The target is a thioesterase from Vibrio.

Target sequence: MKITEFIKTFDVRFTDLNAGNHLSNHMFLAYITDHLSCYLNEHGWSLGNIYGYSTLLTEVSIKFKREVFEFDQVTLRISETNIKSRKLSIHFTATVKDKIVATSVHDYSLMKDNRISSISEDVTKLFLI

Starting nanobody, numbered sequentially along the chain: QVQLQESGGGSVQAGGSLRLSCVASGSISSILLMDWYRQAPGKQRELVAGIFRGGATQYGDFVKGRFTISRDNAKNTVYLQMDSLKPEDTAVYYCAAETEEGTGEWPDYWGHGTQVTVSS

Backbone model:
Amino acid sequence: MKITEFIKTFDVRFTDLNAGNHLSNHMFLAYITDHLSCYLNEHGWSLGNIYGYSTLLTEVSIKFKREVFEFDQVTLRISETNIKSRKLSIHFTATVKDKIVATSVHDYSLMKDNRISSISEDVTKLFLI
Amino acid sequence: QVQLQESGGGSVQAGGSLRLSCVASGSISSILLMDWYRQAPGKQRELVAGIFRGGATQYGDFVKGRFTISRDNAKNTVYLQMDSLKPEDTAVYYCAAETEEGTGEWPDYWGHGTQVTVSS
Repeated sequence: MKITEFIKTFDVRFTDLNAGNHLSNHMFLAYITDHLSCYLNEHGWSLGNIYGYSTLLTEVSIKFKREVFEFDQVTLRISETNIKSRKLSIHFTATVKDKIVATSVHDYSLMKDNRISSISEDVTKLFLI
Repeated sequence: QVQLQESGGGSVQAGGSLRLSCVASGSISSILLMDWYRQAPGKQRELVAGIFRGGATQYGDFVKGRFTISRDNAKNTVYLQMDSLKPEDTAVYYCAAETEEGTGEWPDYWGHGTQVTVSS
């Protein structure tokens, strides 16, 4: 299964909300992390072990287009990936009822033997669109 | 500002095929998602297909493999290949775009629509 075909939906819970009654930023990050973890597990890997490498999240950029409320059903997709030397950028798009509510870019490094490594061909294949 | 222009609509007999095109112009680098929606008389507008900037696709449930969305980045054009057409597919088909900065509307931009008519 290609990474772009791995689509998951979650229901926003009361405990996911911030003081303004919208989906909180840290819970959105948590759901994205779970999404990537689930994808890797479907392929026999994990965030701590992809062909012997572990992942390190180095940067997150989140853009919110529309507010997300309790009981909304959020669909997460990986809409783009980019690999440049030692950086894996994964673009997530979140929708509610087919409307984009947020996008984010998550930059990862791969670690082996306590060092940042070039991204191997094997790892690249897991993230090909 | 983004402008969207549909083409390729027309009349076809059931079982036939059509290919719709949507050409995007203006601030196209900001486009995150291009969709096709359709609206039959007396019905609500519904998602047909969409393609995200990175190439991921989405389809309405009724499509069931009959339609395929694709993109030609050199031409800033999104295509909807519609095969095995049924009379129920008769509708106005609209191109739509969502952009990074948003317009406060949903979707951020609509095209004018192109009529598809499928006769039995």

The structures and binding effects described here all come from computation, and none has been measured.

## Mutant 1

With L32→I/W106→F/P107→S, computed binding goes up. In the binder's CDR3, W106 lay against target R66 and K99, whereas the smaller F106 settles against K63, F64, K65 and T103. CDR3 loses backbone hydrogen bonds to target K65 and R66, but binder E100 gains a hydrogen bond to target T103. In CDR2, F52 picks up target T95, and Q58 bonds to the backbone of target D98.

Binder I32, in CDR1, keeps the leucine's contact with target I100, and S107 only grazes target K65. A better-fitting ring at 106 is a plausible explanation, though the edits are not separated. This becomes the working design.

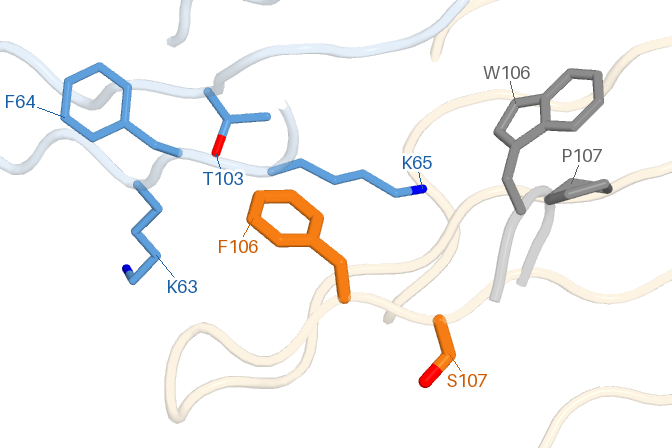
W106→F/P107→S by target K63, F64, K65 and T103, with the old binder overlaid on the new pose, old side chains in gray, new ones in orange and target residues in blue. The close-ups each come from a single predicted structure, whose polar contacts are dashed; only those that persist from model to model count as bonds in the text.

## Mutant 2

F52→D/Q58→S/E98→W is much less likely to bind, by the model. No reliable pose emerges, so only the old contacts can guide us. Binder F52 covered target R77, T93 and T95, and Q58 reached the backbone of target D98. Binder E98, in CDR3, formed salt bridges with target K65 and R66 and hydrogen-bonded to the backbone of target I100. Aspartate and serine are probably too short to stand in, and tryptophan has no charge to offer the basic pair.

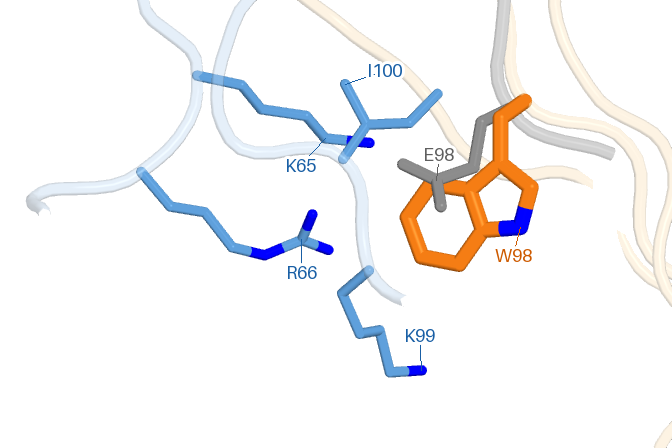
E98→W overlaid on the earlier pose, with target K65, R66, K99 and I100.

## Mutant 3

For E100→W/F106→Y, computed binding drops sharply. The model cannot place this binder with confidence. Binder E100 had paired with target K63 and hydrogen-bonded to target T103, and F106 rested against those same residues. Enlarging both CDR3 side chains may crowd the patch they share.

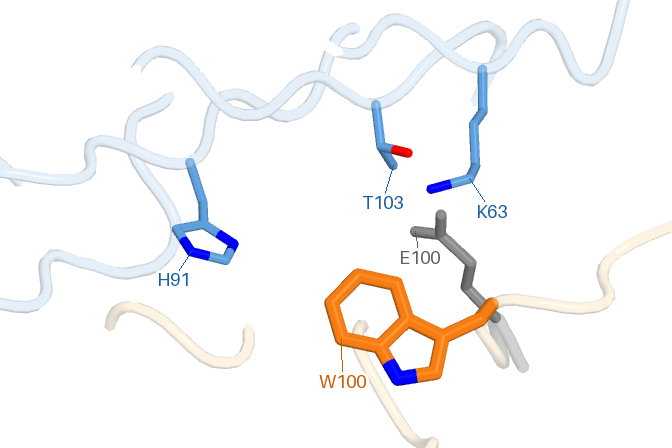
E100→W overlaid on the earlier pose, with target K63, H91 and T103.

## Mutant 4

F52→H/R53→N/G104→Y is predicted to bind far more weakly. The nanobody moves to a different pose. Binder H52 leaves target R77, T93 and T95 for S120 and E121, hydrogen-bonding to E121 and the backbone of I119. Binder R53 had a salt bridge with target E80, while neutral N53 finds no lasting partner. In CDR3, G104 had skimmed target K63, but Y104 lies against target R115 and I116. These new contacts apparently do not make up for leaving the original site.

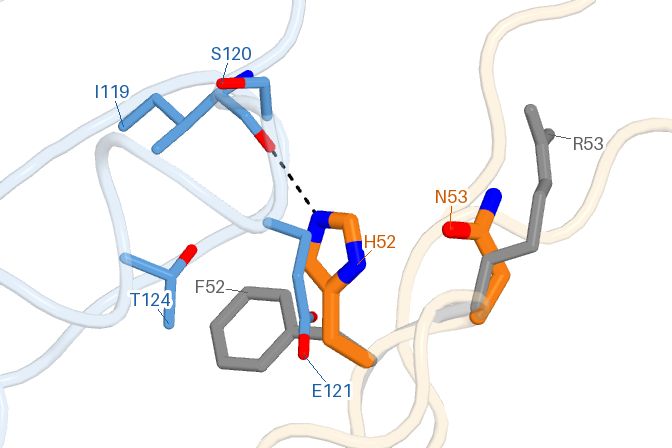
F52→H/R53→N with the old binder overlaid on the new pose, showing target I119, S120, E121 and T124.

## Mutant 5

Computed binding goes down with G104→S/F106→Y. Binder S104 brushes target K65 instead of K63. Y106 gives up the phenylalanine's contacts with target K63, F64 and T103, lying along K65 and R66 and hydrogen-bonding to their backbone. Binder E98 and D108 gain salt bridges to target K99, and binder T99 regains its backbone bond to K65, while binder E100 loses its bond to target T103.

So added polar contacts need not improve a prediction. The hydroxyl may draw the ring out of a better seat, although serine could also alter the loop's shape.

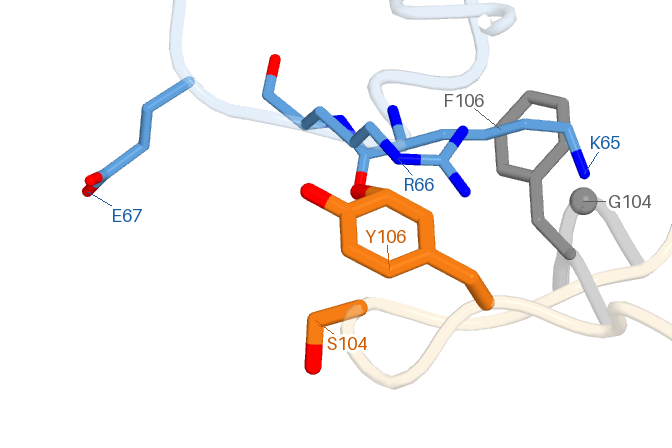
G104→S/F106→Y with the old binder overlaid on the new pose, showing target K65, R66 and E67.

## Mutant 6

G54→P/F106→Y makes binding much less likely, by the model. The complex has no dependable geometry. Binder G54, in CDR2, made a backbone-to-backbone hydrogen bond with S79 on a target strand. Proline lacks an amide hydrogen and restricts the backbone, so it could disrupt that pairing. Since Y106 still gave a pose in mutant 5, proline is the likelier cause of the extra damage.

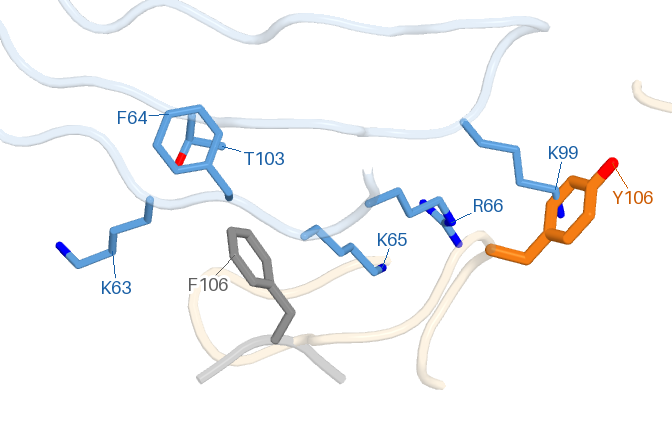
F106→Y overlaid on the earlier pose, with target K63, F64, K65, R66, K99 and T103.

## Mutant 7

E98→D/F106→W brings a large fall in computed binding. Where this binder sits is uncertain. Aspartate keeps the charge of binder E98 but is one carbon shorter, perhaps too short to reach target K65, R66 and the I100 backbone together. Tryptophan restores the starting residue at 106, which probably gives up the phenylalanine's fit against target K63 and T103. Either edit could contribute.

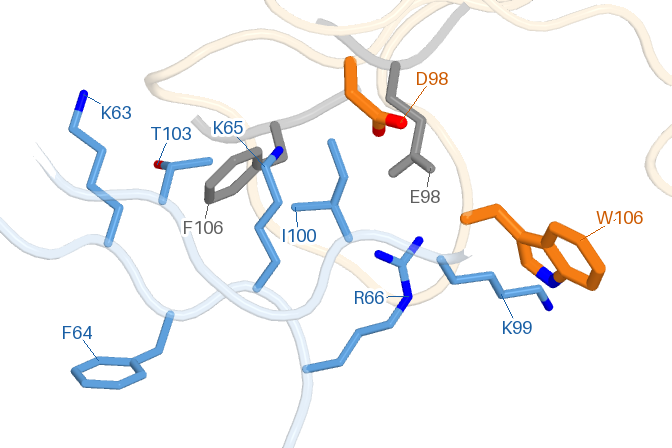
E98→D/F106→W with target K63, F64, K65, R66, K99, I100 and T103.

## Mutant 8

The model rates E98→Y/F106→E far less likely to bind. It finds no convincing placement. The edits effectively exchange an acid and an aromatic ring within CDR3. Tyrosine cannot make the salt bridges to target K65 and R66, and glutamate offers little of the flat, nonpolar surface that binder F106 laid against target K63, F64 and K65. Keeping the loop's net charge is apparently not enough.

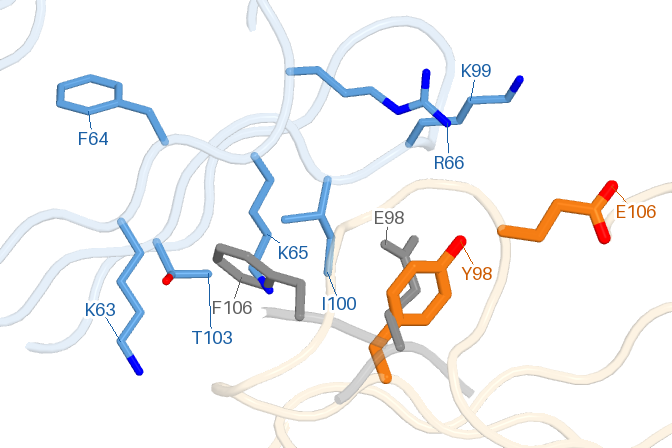
E98→Y/F106→E with target K63, F64, K65, R66, K99, I100 and T103.

## Mutant 9

With I32→L/A56→R, predicted binding is much weaker. No trustworthy pose results. Leucine at binder position 32 already touched target I100 in the starting design, so suspicion falls more on the CDR2 edit. Binder A56 made only glancing contact with target T4 and R77, and a long, positive side chain there could run out of room or be repelled by R77.

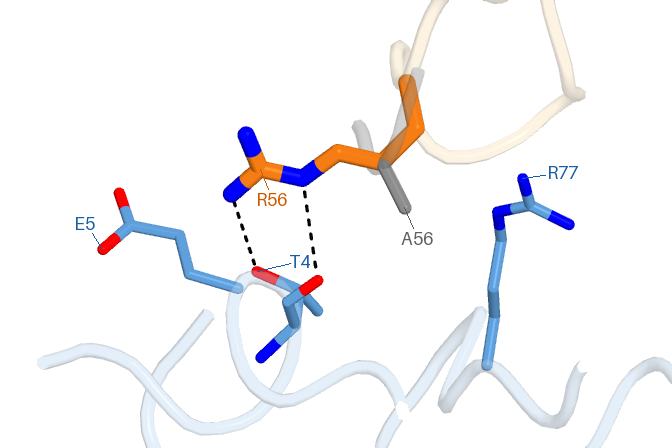
A56→R with target T4, E5 and R77.

## Mutant 10

Computed binding falls steeply for F52→Y/G54→R/F106→L. The model settles on no clear arrangement. Tyrosine adds a hydroxyl to the ring that lay on target R77, T93 and T95. Arginine adds bulk where binder G54 came close enough to pair with the backbone of target S79, and leucine removes the ring beside target K63 and K65. Any of these could spoil the fit.

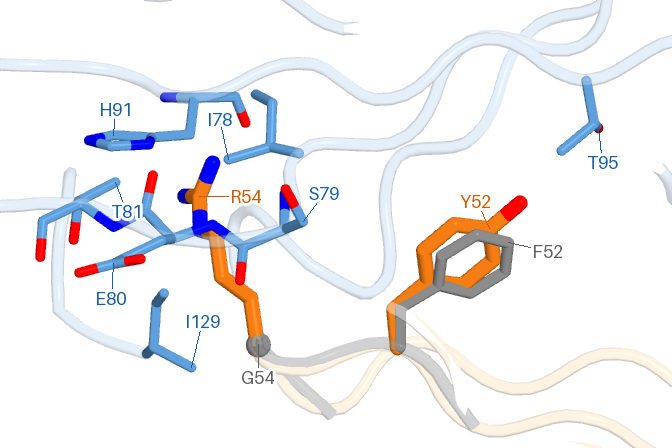
F52→Y/G54→R overlaid on the earlier pose, with target I78, S79, E80, T81, H91, T95 and I129.

## Mutant 11

I32→L/Q58→Y/E98→W leaves the nanobody far less likely to bind, by the model. Its position is unresolved. The edit at 32 is conservative, but tyrosine may not reproduce the hydrogen bond from binder Q58 to the backbone of target D98. As in mutant 2, tryptophan removes the acid facing target K65 and R66, which makes that shared edit a reasonable suspect.

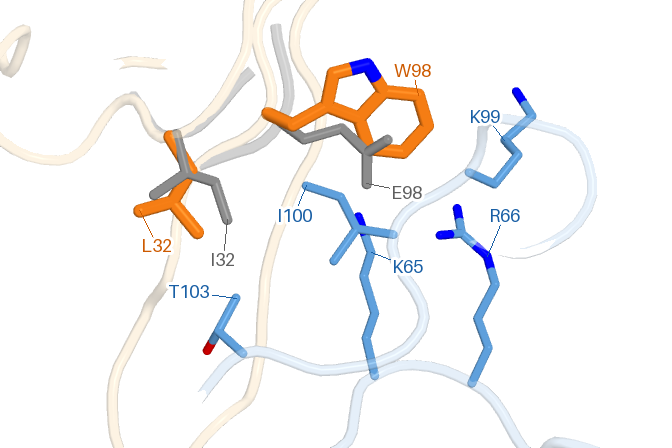
I32→L/E98→W overlaid on the earlier pose, with target K65, R66, K99, I100 and T103.

## Mutant 12

F52→D/F106→L is expected to bind much more weakly. There is no credible pose to inspect. Both binder phenylalanines are gone, one from the surface around target R77 and T93, the other from around target K63 and K65. Aspartate might seem a natural partner for R77, but the result suggests that these patches favor a broad ring lying along their side chains.

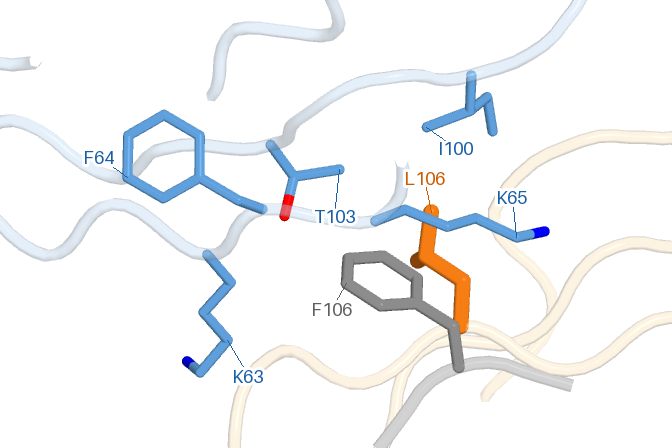
F106→L overlaid on the earlier pose, with target K63, F64, K65, I100 and T103.

## Mutant 13

After the binder edits L33→N/T103→R, computed binding is far lower. The predicted placement is unreliable. L33, in CDR1, made a hydrophobic contact with target I100 that polar asparagine would serve poorly. The binder's own T103, in CDR3, had no persistent target contact, so lost contacts cannot explain any effect there, though arginine might bring unwelcome positive charge near target K63.

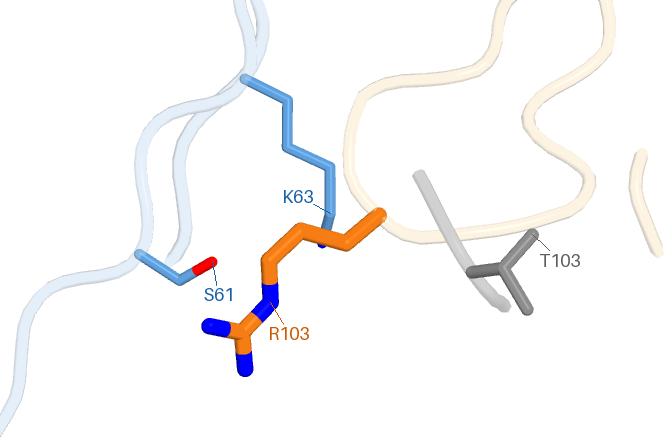
Binder T103→R overlaid on the earlier pose, with target S61 and K63.

## Mutant 14

A56→G/T57→L is predicted to bind more tightly. Binder A56 had grazed target T4 and R77, and G56 grazes only T4. Binder T57 was in light contact with target I7 and R77, whereas L57 makes a hydrogen bond to R77 through its backbone. Framework Y37 of the binder also comes to rest against target K99.

Because the new bond uses the main chain, the gain may reflect how CDR2 sits, perhaps helped by glycine's flexibility, more than leucine's hydrophobicity. Both edits pass into the working design.

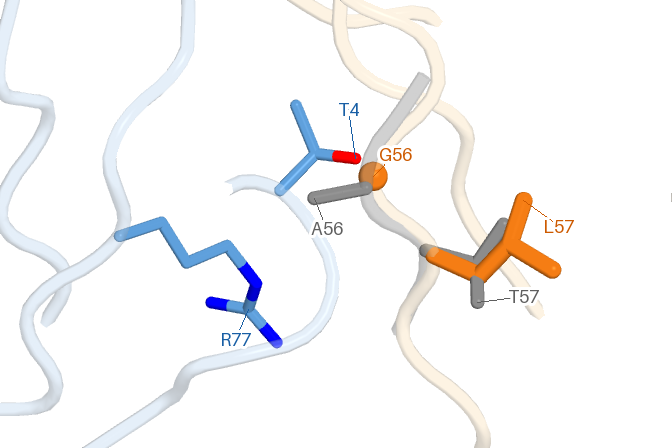
A56→G/T57→L with target T4 and R77.

## Mutant 15

Q58→R/E100→L is more likely to bind, by the model. Binder R58 keeps the glutamine's hydrogen bond to the backbone of target D98. Its charge may suit that acidic neighbor, though no salt bridge appears. Binder L100 trades the glutamate's salt bridge to target K63 for nonpolar contact with the same lysine.

Binder F52 shifts from target T95 to S79, and binder R53 and E98 nestle against target E80 and K65, respectively. Contacts from binder I32 to target I100 and from binder Y37 to target K99 disappear. The contacts do not reveal which edit helps, and both are kept.

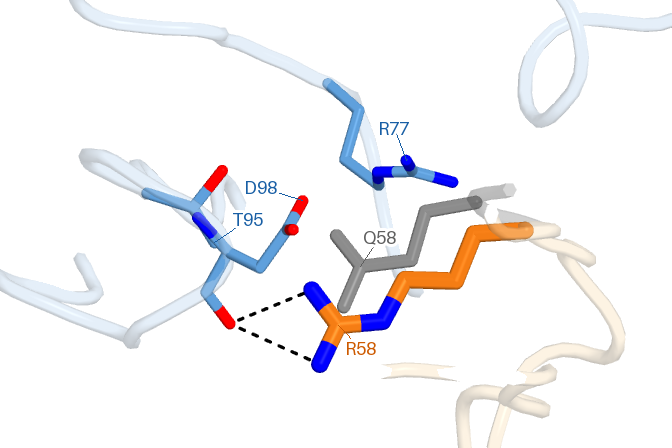
Q58→R with target R77, T95 and D98.

## What the predictions favor

Mutant 15 is the best design overall, carrying L32→I/A56→G/T57→L/Q58→R/E100→L/W106→F/P107→S. It is predicted to bind much more tightly than the starting nanobody, with a confidently modelled interface.

Final sequence: QVQLQESGGGSVQAGGSLRLSCVASGSISSIILMDWYRQAPGKQRELVAGIFRGGGLRYGDFVKGRFTISRDNAKNTVYLQMDSLKPEDTAVYYCAAETLEGTGEFSDYWGHGTQVTVSS

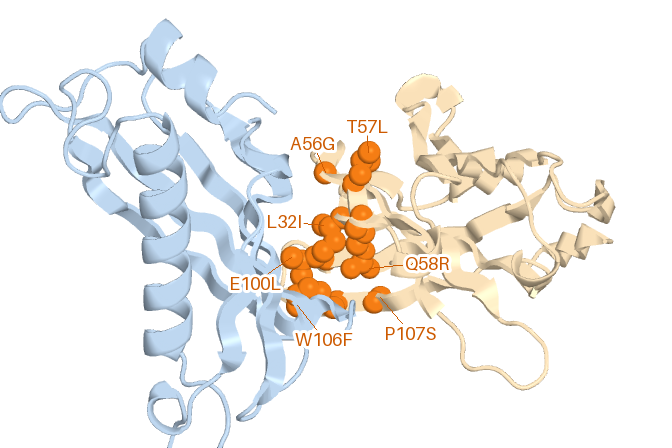
The whole final complex, with the target in pale blue, the binder in pale orange and side chains that differ from the start as orange spheres.

Every mutant combined edits, so these preferences are inferences. In CDR3, the predictions favor phenylalanine at 106 against target K63, K65 and T103, with the acids E98 and D108 pairing with K65. Leucine at binder position 100 can cover target K63 without a salt bridge.

In CDR2, they favor phenylalanine at 52 over target R77, S79 and T93, and arginine at 53 opposite target E80. Glycine at 54 pairs with the backbone of target S79, a small residue suits 56, and the backbone at 57 bonds to target R77. Arginine or glutamine at 58 reaches the backbone of target D98. Hydrophobic binder L33 and framework L47 complete the interface against target I100 and D98, respectively.

The predictions argue against replacing either phenylalanine, even with tyrosine, and against shortening or neutralizing binder E98. They also discourage proline or arginine at 54, arginine at 56, tryptophan at 100, and polar asparagine at 33.